The site considered here, on an SseB family protein from Bacillota, poses a mixed chemical problem. Aliphatic and aromatic side chains lie among charged groups and loop backbone, so a binder must cover nonpolar surface without leaving polar atoms unpaired. The binder is a nanobody, and numbering is sequential along each chain, not by an antibody scheme. All structures and binding outcomes are computed, not measured.

Target: MILMMLFLEKMIEDAIDQYYVQNNKDGMLVFMKTILISIEQGGELVVPYITTHSILSKEQLNSINIGDTFTLDHDVKLKLETVKDVKGNEWVGVFTSTNEMHKGSSGNVQINQLILSILKSVLDLEEVNGIVINPFGKHIQISKNMIALLISIYNECAKES

Starting nanobody: EVQLVESGGGVVQPGGSLRLSCVASRIDFDTKDMAWYRQTPGNQRDWLATINIFGSEDYADSVKGRFTVSRDNAKNTVYLQMNSLRPEDTALYYCRDVFGRYWGQGTLVTVSS

Here is the predicted structure of the unmutated complex.
């Protein structure tokens, strides 16, 4: 379990590095394949949140389910952190590690969430263009159109298995 | 047909400061991570700093804390603020799109006492 999680994290980071070597359509296709493999293996990314109304207790933090993105119990509110590109477009920032997150994130709560759950949730957000993995370093953007394609491919593969 | 024009180089004493500019044209500048490099005689170009499309900065260890990269997207311009200059910073300085293939003429920085 821990070794598989480290392998999946490293696999995504290596795919980003490879995309920087082959920055074209073919390099993006290799990256998309890597994401599909990670989804199939239960891969997660780090998602930062900001508490806007109350400070979470250790007990409340321990009650957060993996896969939740927006809402906790009662008086606790989590605001998803986004980043703006230089054109002003909003992206959901996600991270391969807490080290990548701490390079620039303002989030004070961090939650490991399934990549598939992140992709599905982001499709429903009106004012974002997609996700960006590791926005404060070597980064890669996955637009909503690309997210929809990834989910479609994943669903087709699940049907055929 | 990318055109990169570096400027702001000159002669400065050790400990001095310079601000370099790079105006990029015929490029969709707002979609490009931009970087600065330098070259000394007999050597390959060395990477110094990158500023990505989210405004995040990364630096080579040799310049971290002394150099600051920034961008002005309205002017298609990237800057390098160089402080606490040393004789070993003497070089020809270039900017480029991180994934680009074209170099400008560069701007010469000489640090001498």
């Amino acid at each position: 379990m821990i070794l598989m999680m480290l392998f999946l994290e490293k696999m995504i980071e290596d795919a980003i590095d490879q995309y920087y070597v082959q920055n074209n359509k073919d390099g993006m296709l290799v990256f998309m394949k890597t994401i599909l493999i990670s989804i199939e293996q239960g891969g997660e990314l780090v998602v930062p949140y900001i508490t806007t109304h109350s400070i979470l207790s250790k007990e409340q933090l321990n009650s957060i389910n993996i896969g939740d993105t927006f809402t906790l119990d009662h008086d606790v509110k989590l605001k998803l952190e986004t980043v703006k590109d230089v054109k002003g477009n909003e992206w959901v920032g996600v991270f391969t590690s807490t080290n990548e997150m701490h390079k620039g994130s303002s989030g004070n709560v961090q939650i490991n969430q399934l990549i598939l759950s992140i992709l599905k949730s982001v499709l429903d957000l009106e004012e974002v263009n997609g996700i960006v993995i590791n926005p404060f370093g070597k980064h890669i953007q996955i637009s909503k159109n690309m997210i929809a394609l990834l989910i479609s491919i994943y669903n087709e593969c699940a049907k055929e298995s | 047909e990318v055109q990169l024009v570096e400027s702001g180089g000159g002669v400065v004493q050790p400990g001095g400061s310079l601000r370099l500019s790079c105006v990029a044209s015929r490029i969709d500048f707002d979609t490009k991570d931009m970087a600065w490099y330098r070259q000394t005689p007999g050597n390959q170009r060395d990477w110094l700093a990158t500023i990505n499309i989210f405004g995040s900065e990364d630096y080579a260890d040799s310049v971290k804390g002394r150099f600051t990269v920034s961008r002005d997207n309205a002017k298609n311009t990237v800057y390098l603020q160089m402080n606490s200059l040393r004789p070993e910073d003497t070089a020809l300085y270039y900017c480029r799109d991180v994934f680009g293939r074209y170099w400008g003429q560069g701007t010469l920085v000489t640090v001498s006492s």

In the starting model, binder Phe54 in CDR2 sits among target Val83, Lys84, Asp85, Trp91, Val132, Pro135, His139 and Gln141, a mostly strand-built patch. CDR1 meets the target loop carrying Val86 and Lys87, where binder Asp28 forms a salt bridge to the lysine. CDR3 reaches target Tyr20, in a helix, and nearby Asn23. Each candidate carries one or more swaps and is compared with the template, the best design so far.

## Candidate 1: D33S, F54Y, F99E

Binder Asp33 in CDR1 hydrogen-bonds to target His139, Phe54 occupies the strand patch, and Phe99 in CDR3 rests against target Tyr20 and Asn23. These swaps together would seem to lower predicted affinity. No reliable pose emerges, and the loss cannot be assigned to any one swap.

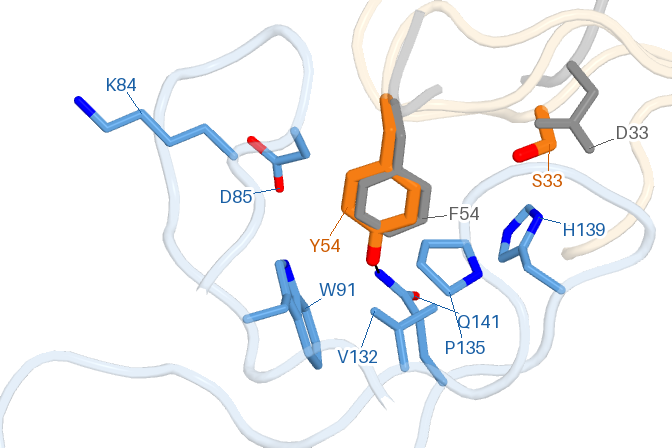
F54Y and D33S are shown near target Trp91, Pro135, His139 and Gln141, with old side chains gray, new ones orange and target residues blue. Throughout, dashed lines are the polar contacts of just the one model drawn; some don't hold up in repeat predictions, and the text doesn't count them.

## Candidate 2: N52V

Binder Asn52 in CDR2 hydrogen-bonds to the backbone of target Pro135 and lies against His139. With N52V, predicted affinity declines from that of the template. The binding mode becomes uncertain, plausibly because valine has no amide to pair with the target backbone.

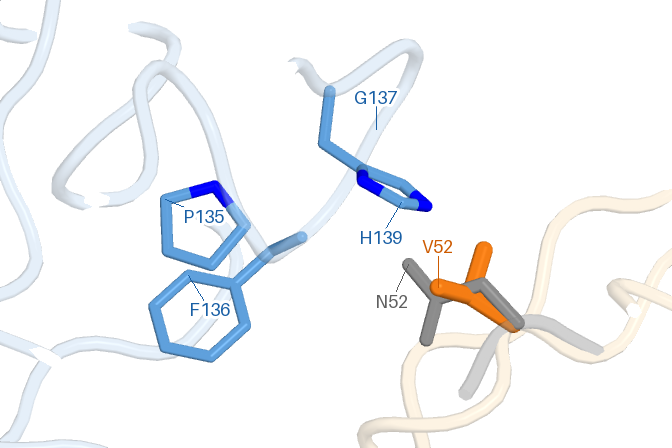
N52V is laid onto the template's pose beside target Pro135, Phe136, Gly137 and His139.

## Candidate 3: F99K

Binder Phe99 contacts target Tyr20 and Asn23. The sequence containing F99K is predicted to bind more tightly and becomes the template. Lys99 keeps both partners, and neighboring binder Val98 now touches Tyr20. Lysine's flexible carbon chain may pack against the tyrosine while its charged tip suits the polar surroundings better than a phenyl ring does.

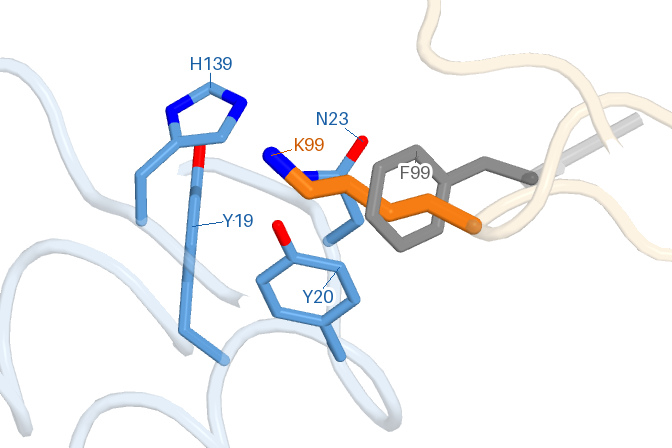
F99K is shown with target Tyr19, Tyr20, Asn23 and His139.

## Candidate 4: D30V

Binder Asp30 in CDR1 lies against target Val86 and Lys87. Once D30V is introduced, the modelled interaction weakens. The nanobody cannot be placed with confidence. A carboxylate may complement the nearby lysine in a way valine cannot, although the template shows no salt bridge from Asp30.

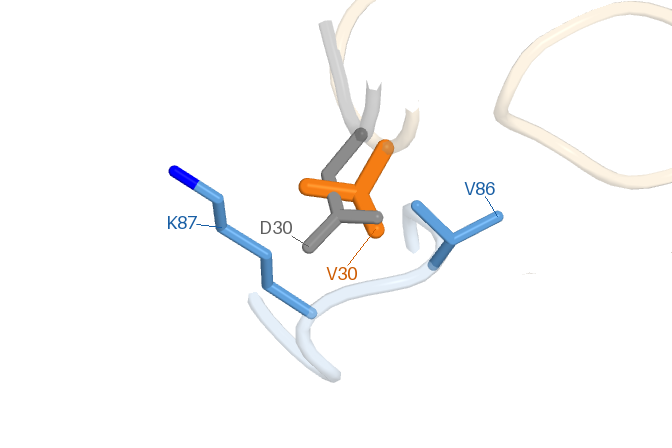
D30V is shown beside target Val86 and Lys87.

## Candidate 5: K32T, G55L, S56A

Binder Lys32 in CDR1 and Gly55 in CDR2 have no stable target partners, while Ser56 touches target Phe136 and hydrogen-bonds to its backbone. The combination appears to boost predicted binding, and all three swaps enter the template.

Leu55 reaches target Val86, Ala56 stays against Phe136 without the hydrogen bond, and Thr32 remains out of contact. Binder Asn52 gains a bond to the backbone of target Gly137, while binder Asp33 stops packing against His139. Added nonpolar contact and better backbone pairing could explain the gain, but no swap is isolated.

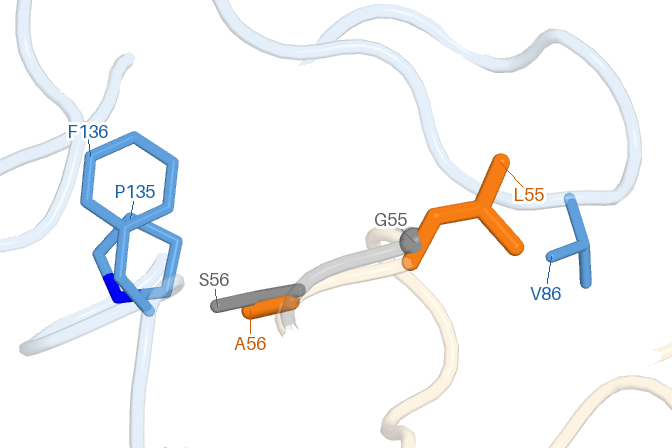
S56A and G55L are shown with target Val86, Pro135 and Phe136.

## Candidate 6: F54Q

Binder Phe54 contacts the strand patch, including target Val83, Trp91 and Val132. F54Q would seem to leave predicted affinity far lower. The model settles on no dependable pose. A flexible, polar amide is probably a poor substitute for a flat ring among these nonpolar groups.

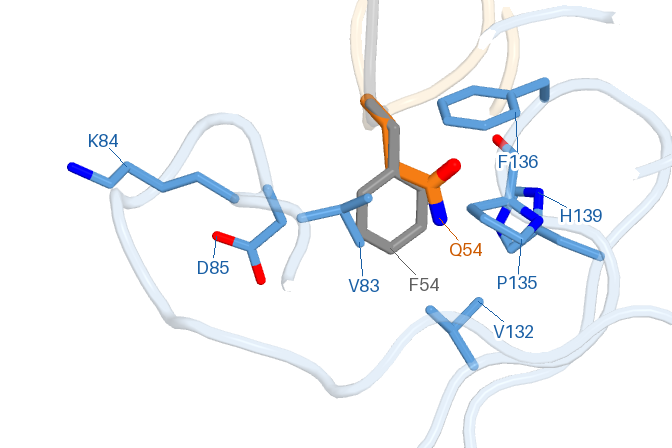
F54Q is overlaid on the template's pose near target Val83, Val132, Pro135 and His139.

## Candidate 7: A56L

Binder Ala56 sits against target Phe136. A56L brings a steep decline in predicted affinity relative to the template. Its placement is unresolved. Since both serine and alanine are accommodated here, leucine probably needs more room than the target loop allows.

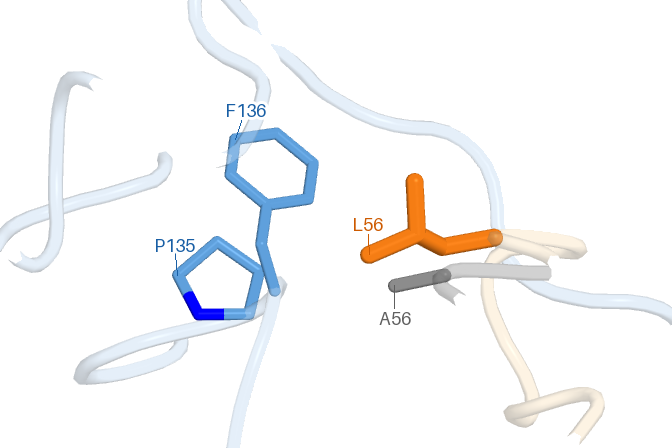
A56L is shown next to target Pro135 and Phe136.

## Candidate 8: D30G, F54S, L55I

Binder Asp30 touches target Val86 and Lys87, Phe54 fills the strand patch, and Leu55 rests on Val86. The sequence containing these swaps is predicted to bind much more loosely. No trustworthy complex results. Losing the ring or the carboxylate could each contribute, as earlier single swaps suggest, while the effect of Ile55 is unknown.

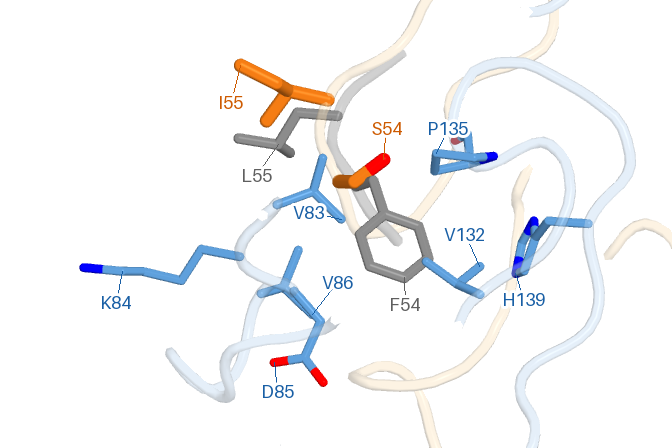
F54S and L55I are superposed on the template's pose near target Val83, Val86, Val132 and Pro135.

## Candidate 9: F54V, A56L, V98W

Binder Phe54 lies in the strand patch, Ala56 contacts target Phe136, and Val98 contacts target Tyr20. Once these swaps are introduced, the modelled interaction weakens sharply. The pose is indeterminate. A56L is already costly alone, so the result says little about Val54 or Trp98.

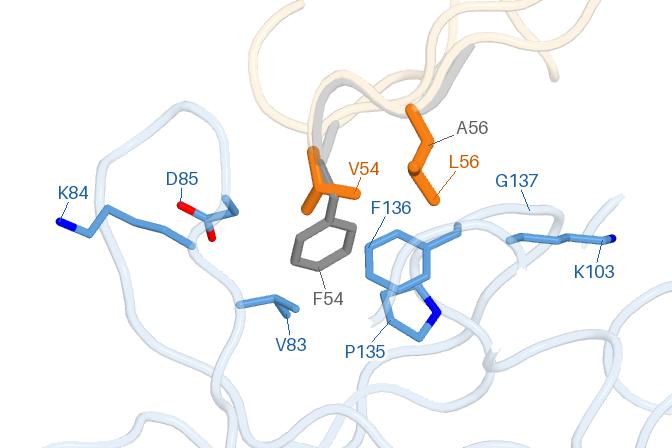
F54V and A56L are laid onto the template's pose near target Val83, Asp85, Pro135 and Phe136.

## Candidate 10: K99F

Binder Lys99 lies against target Tyr20 and Asn23. Returning to phenylalanine appears to compromise predicted binding. Phe99 retains both contacts, but hydrogen bonds disappear between binder Asp33 and target Tyr20, its partner in the current template, and between binder Asn52 and the backbone of target Gly137. Lysine may therefore help by supporting interactions made by the other loops.

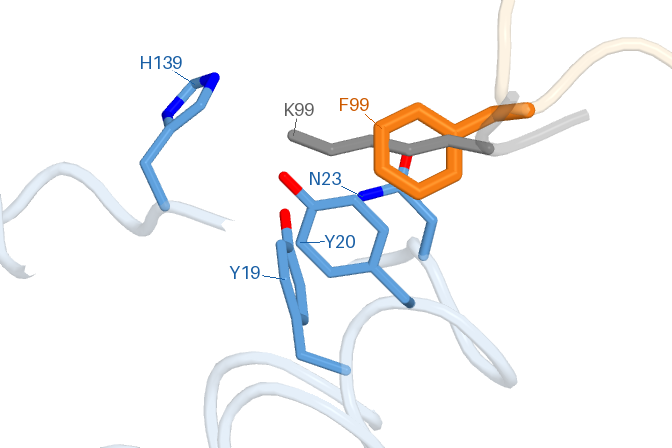
K99F is shown with target Tyr19, Tyr20, Asn23 and His139.

## Candidate 11: F54W

The ring of binder Phe54 is surrounded by target residues including Trp91, Val132 and Pro135. It would seem that F54W leaves predicted affinity much lower. No convincing pose is found. Aromatic character alone seems insufficient, and the larger indole may not fit.

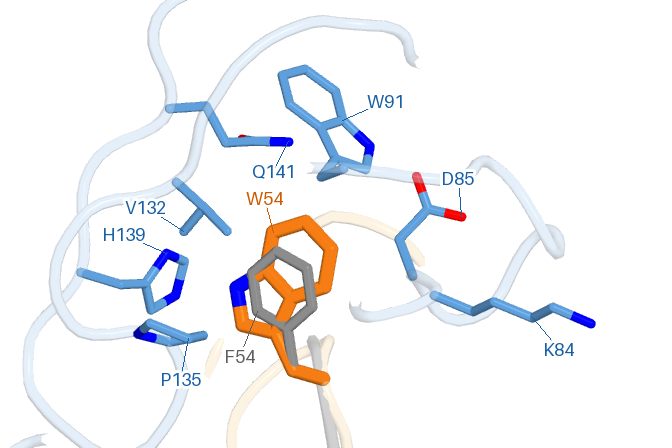
F54W is shown among target Trp91, Val132, Pro135, His139 and Gln141.

## Candidate 12: D33F

Binder Asp33 hydrogen-bonds to target Tyr20. With D33F, predicted affinity falls far below the template's. The nanobody's position becomes uncertain. Phenylalanine cannot replace the hydrogen bond, and its bulk may also crowd the interface.

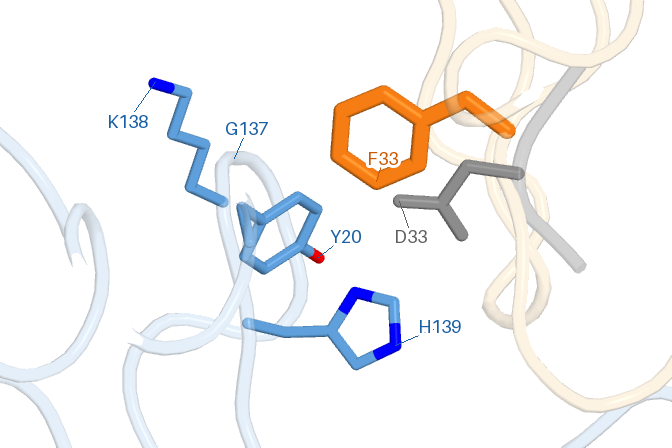
D33F is shown near target Tyr20, Gly137, Lys138 and His139.

## Candidate 13: N52W, I53H, F54T

Binder Asn52 bonds to the backbone of target Pro135 and Gly137 and touches His139. Ile53 forms a backbone-to-backbone hydrogen bond with target Val86, and Phe54 occupies the strand patch. This sequence is predicted to bind far more loosely. No reliable arrangement emerges. Removing both the amide and the phenyl ring plausibly undermines CDR2, though the individual effects cannot be separated.

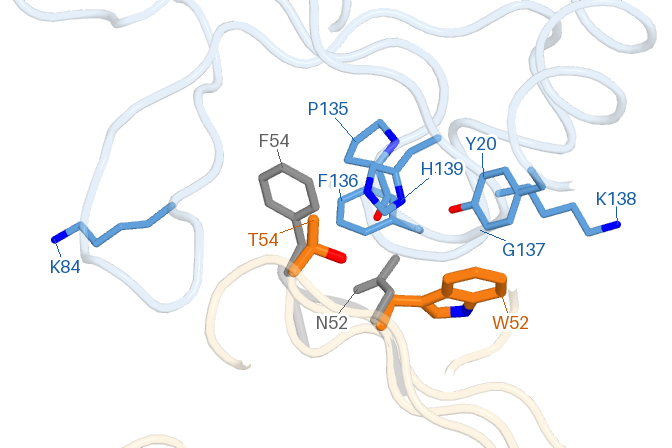
F54T and N52W are overlaid on the template's pose near target Lys84, Pro135, Gly137 and His139.

## Candidate 14: R101K

Binder Arg101 in CDR3 makes no lasting contact with the target. Once R101K is introduced, the modelled interaction strengthens greatly, and this candidate becomes the template.

Lys101 hydrogen-bonds to the backbone of target Tyr20 and Val21 and lies against Val21. Elsewhere, binder Lys99 gains a hydrogen bond to target His139, binder Asp33 settles against Tyr20, and binder Ile53 against Val86. Because the charge is unchanged, geometry is the likely cause: a compact ammonium group may reach backbone carbonyls near the helix end more easily than arginine's broad guanidinium.

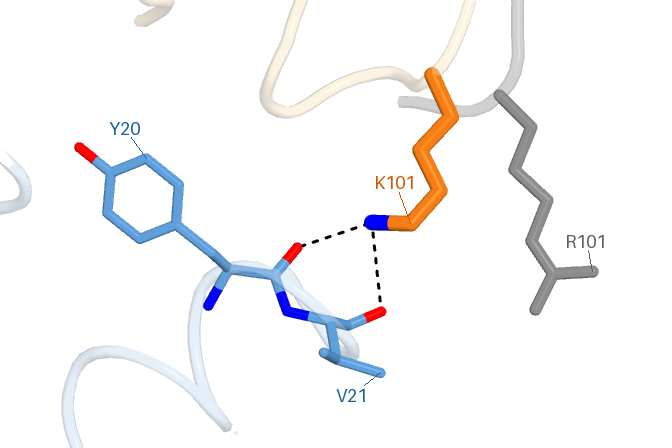
R101K is shown with target Tyr20 and Val21.

## Candidate 15: K99F

Binder Lys99 now hydrogen-bonds to target His139 as well as touching Tyr20 and Asn23. In this setting, K99F appears to compromise predicted binding severely. Phe99 keeps the packing but cannot form the hydrogen bond. Binder Asp33 leaves Tyr20 to bond with His139, binder Ile53 also contacts His139, and binder Asn52 loses its bond to target Gly137. The penalty exceeds that in candidate 10, perhaps because lysine now supports a larger polar network.

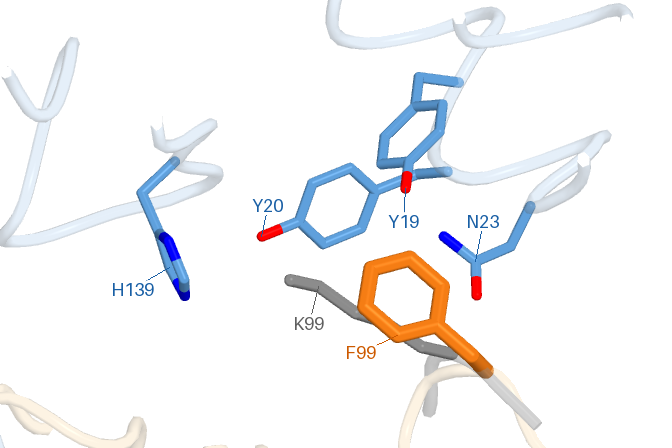
K99F is shown in the Lys101 template beside target Tyr19, Tyr20, Asn23 and His139.

## Candidate 16: T31S

Binder Thr31 in CDR1 has no consistent target partner. T31S would seem to leave predicted affinity about where it was, and the template is retained. Ser31 forms a hydrogen bond to target Lys87. The new bond brings no evident benefit, possibly because it only replaces bonds to water.

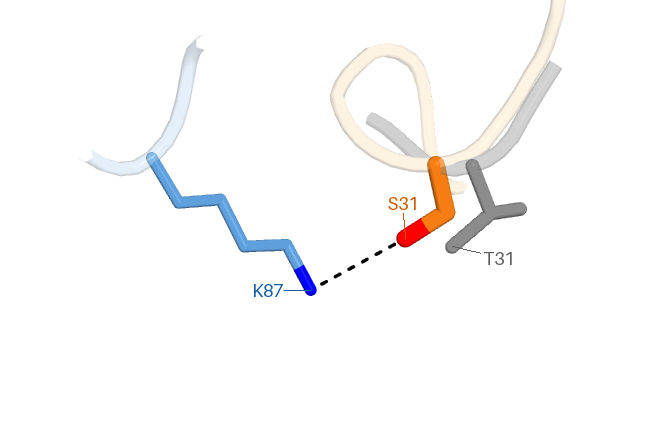
T31S is shown beside target Lys87.

## Candidate 17: F54Y

Binder Phe54 retains its original contacts across the strand patch. F54Y alone produces a large decline in predicted affinity from the template. Tyr54 hydrogen-bonds to target Gln141 but loses contact with Lys84 and Trp91. Binder Asp33 and Lys99 no longer pack on target Tyr20, binder Ile53 loses its packing on target Val86, and both Asp33 and Ile53 engage His139. Accommodating the hydroxyl probably shifts the ring and its surroundings at a cost the new bond does not repay.

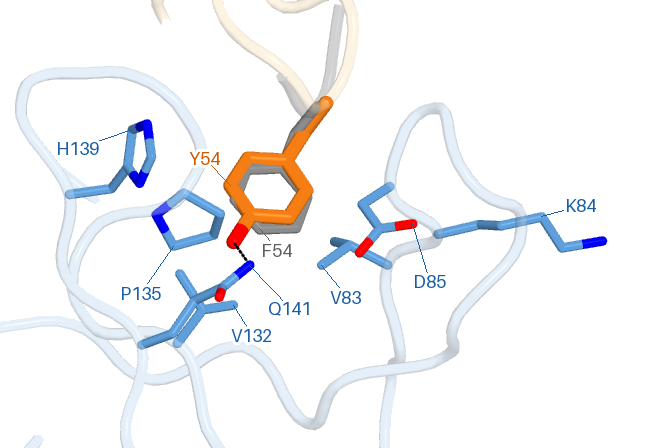
F54Y is shown among target Val83, Asp85, Val132, Pro135, His139 and Gln141.

## Final design and site preferences

The best design is candidate 14, which carries K32T, G55L, S56A, F99K and R101K. Its interface is modelled with confidence, and it is predicted to bind far better than the starting nanobody.

Final nanobody: EVQLVESGGGVVQPGGSLRLSCVASRIDFDTTDMAWYRQTPGNQRDWLATINIFLAEDYADSVKGRFTVSRDNAKNTVYLQMNSLRPEDTALYYCRDVKGKYWGQGTLVTVSS

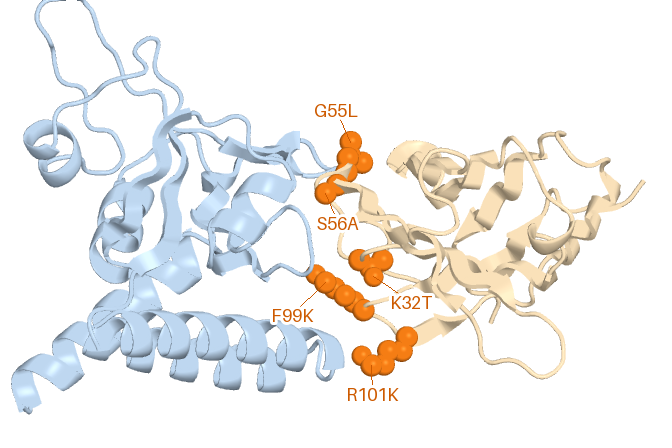
The whole final complex is shown with the target pale blue, the binder pale orange and side chains that differ from the start as orange spheres.

The predictions favor a closely fitted CDR2, with phenylalanine at binder position 54 against target Val83, Trp91, Val132 and Pro135. Beside it, they favor asparagine at 52 to bond with the backbone of target Pro135 and Gly137, and a small residue at 56 against Phe136. Binder Ile53, Leu55 and framework Asn73 cover target Val86, although their separate contributions are untested.

In CDR1, aspartates are preferred at 30, near target Lys87, and at 33, bonded to target Tyr20. In CDR3, lysine is favored at 99, between target Tyr20, Asn23 and His139, and at 101, against the backbone of Tyr20 and Val21.

The predictions argue against enlarging Phe54 or making it polar, adding bulk at 56, and placing nonpolar side chains at 30, 33, 52 or 99. They also favor preserving the existing fit over adding a hydrogen bond that disturbs it.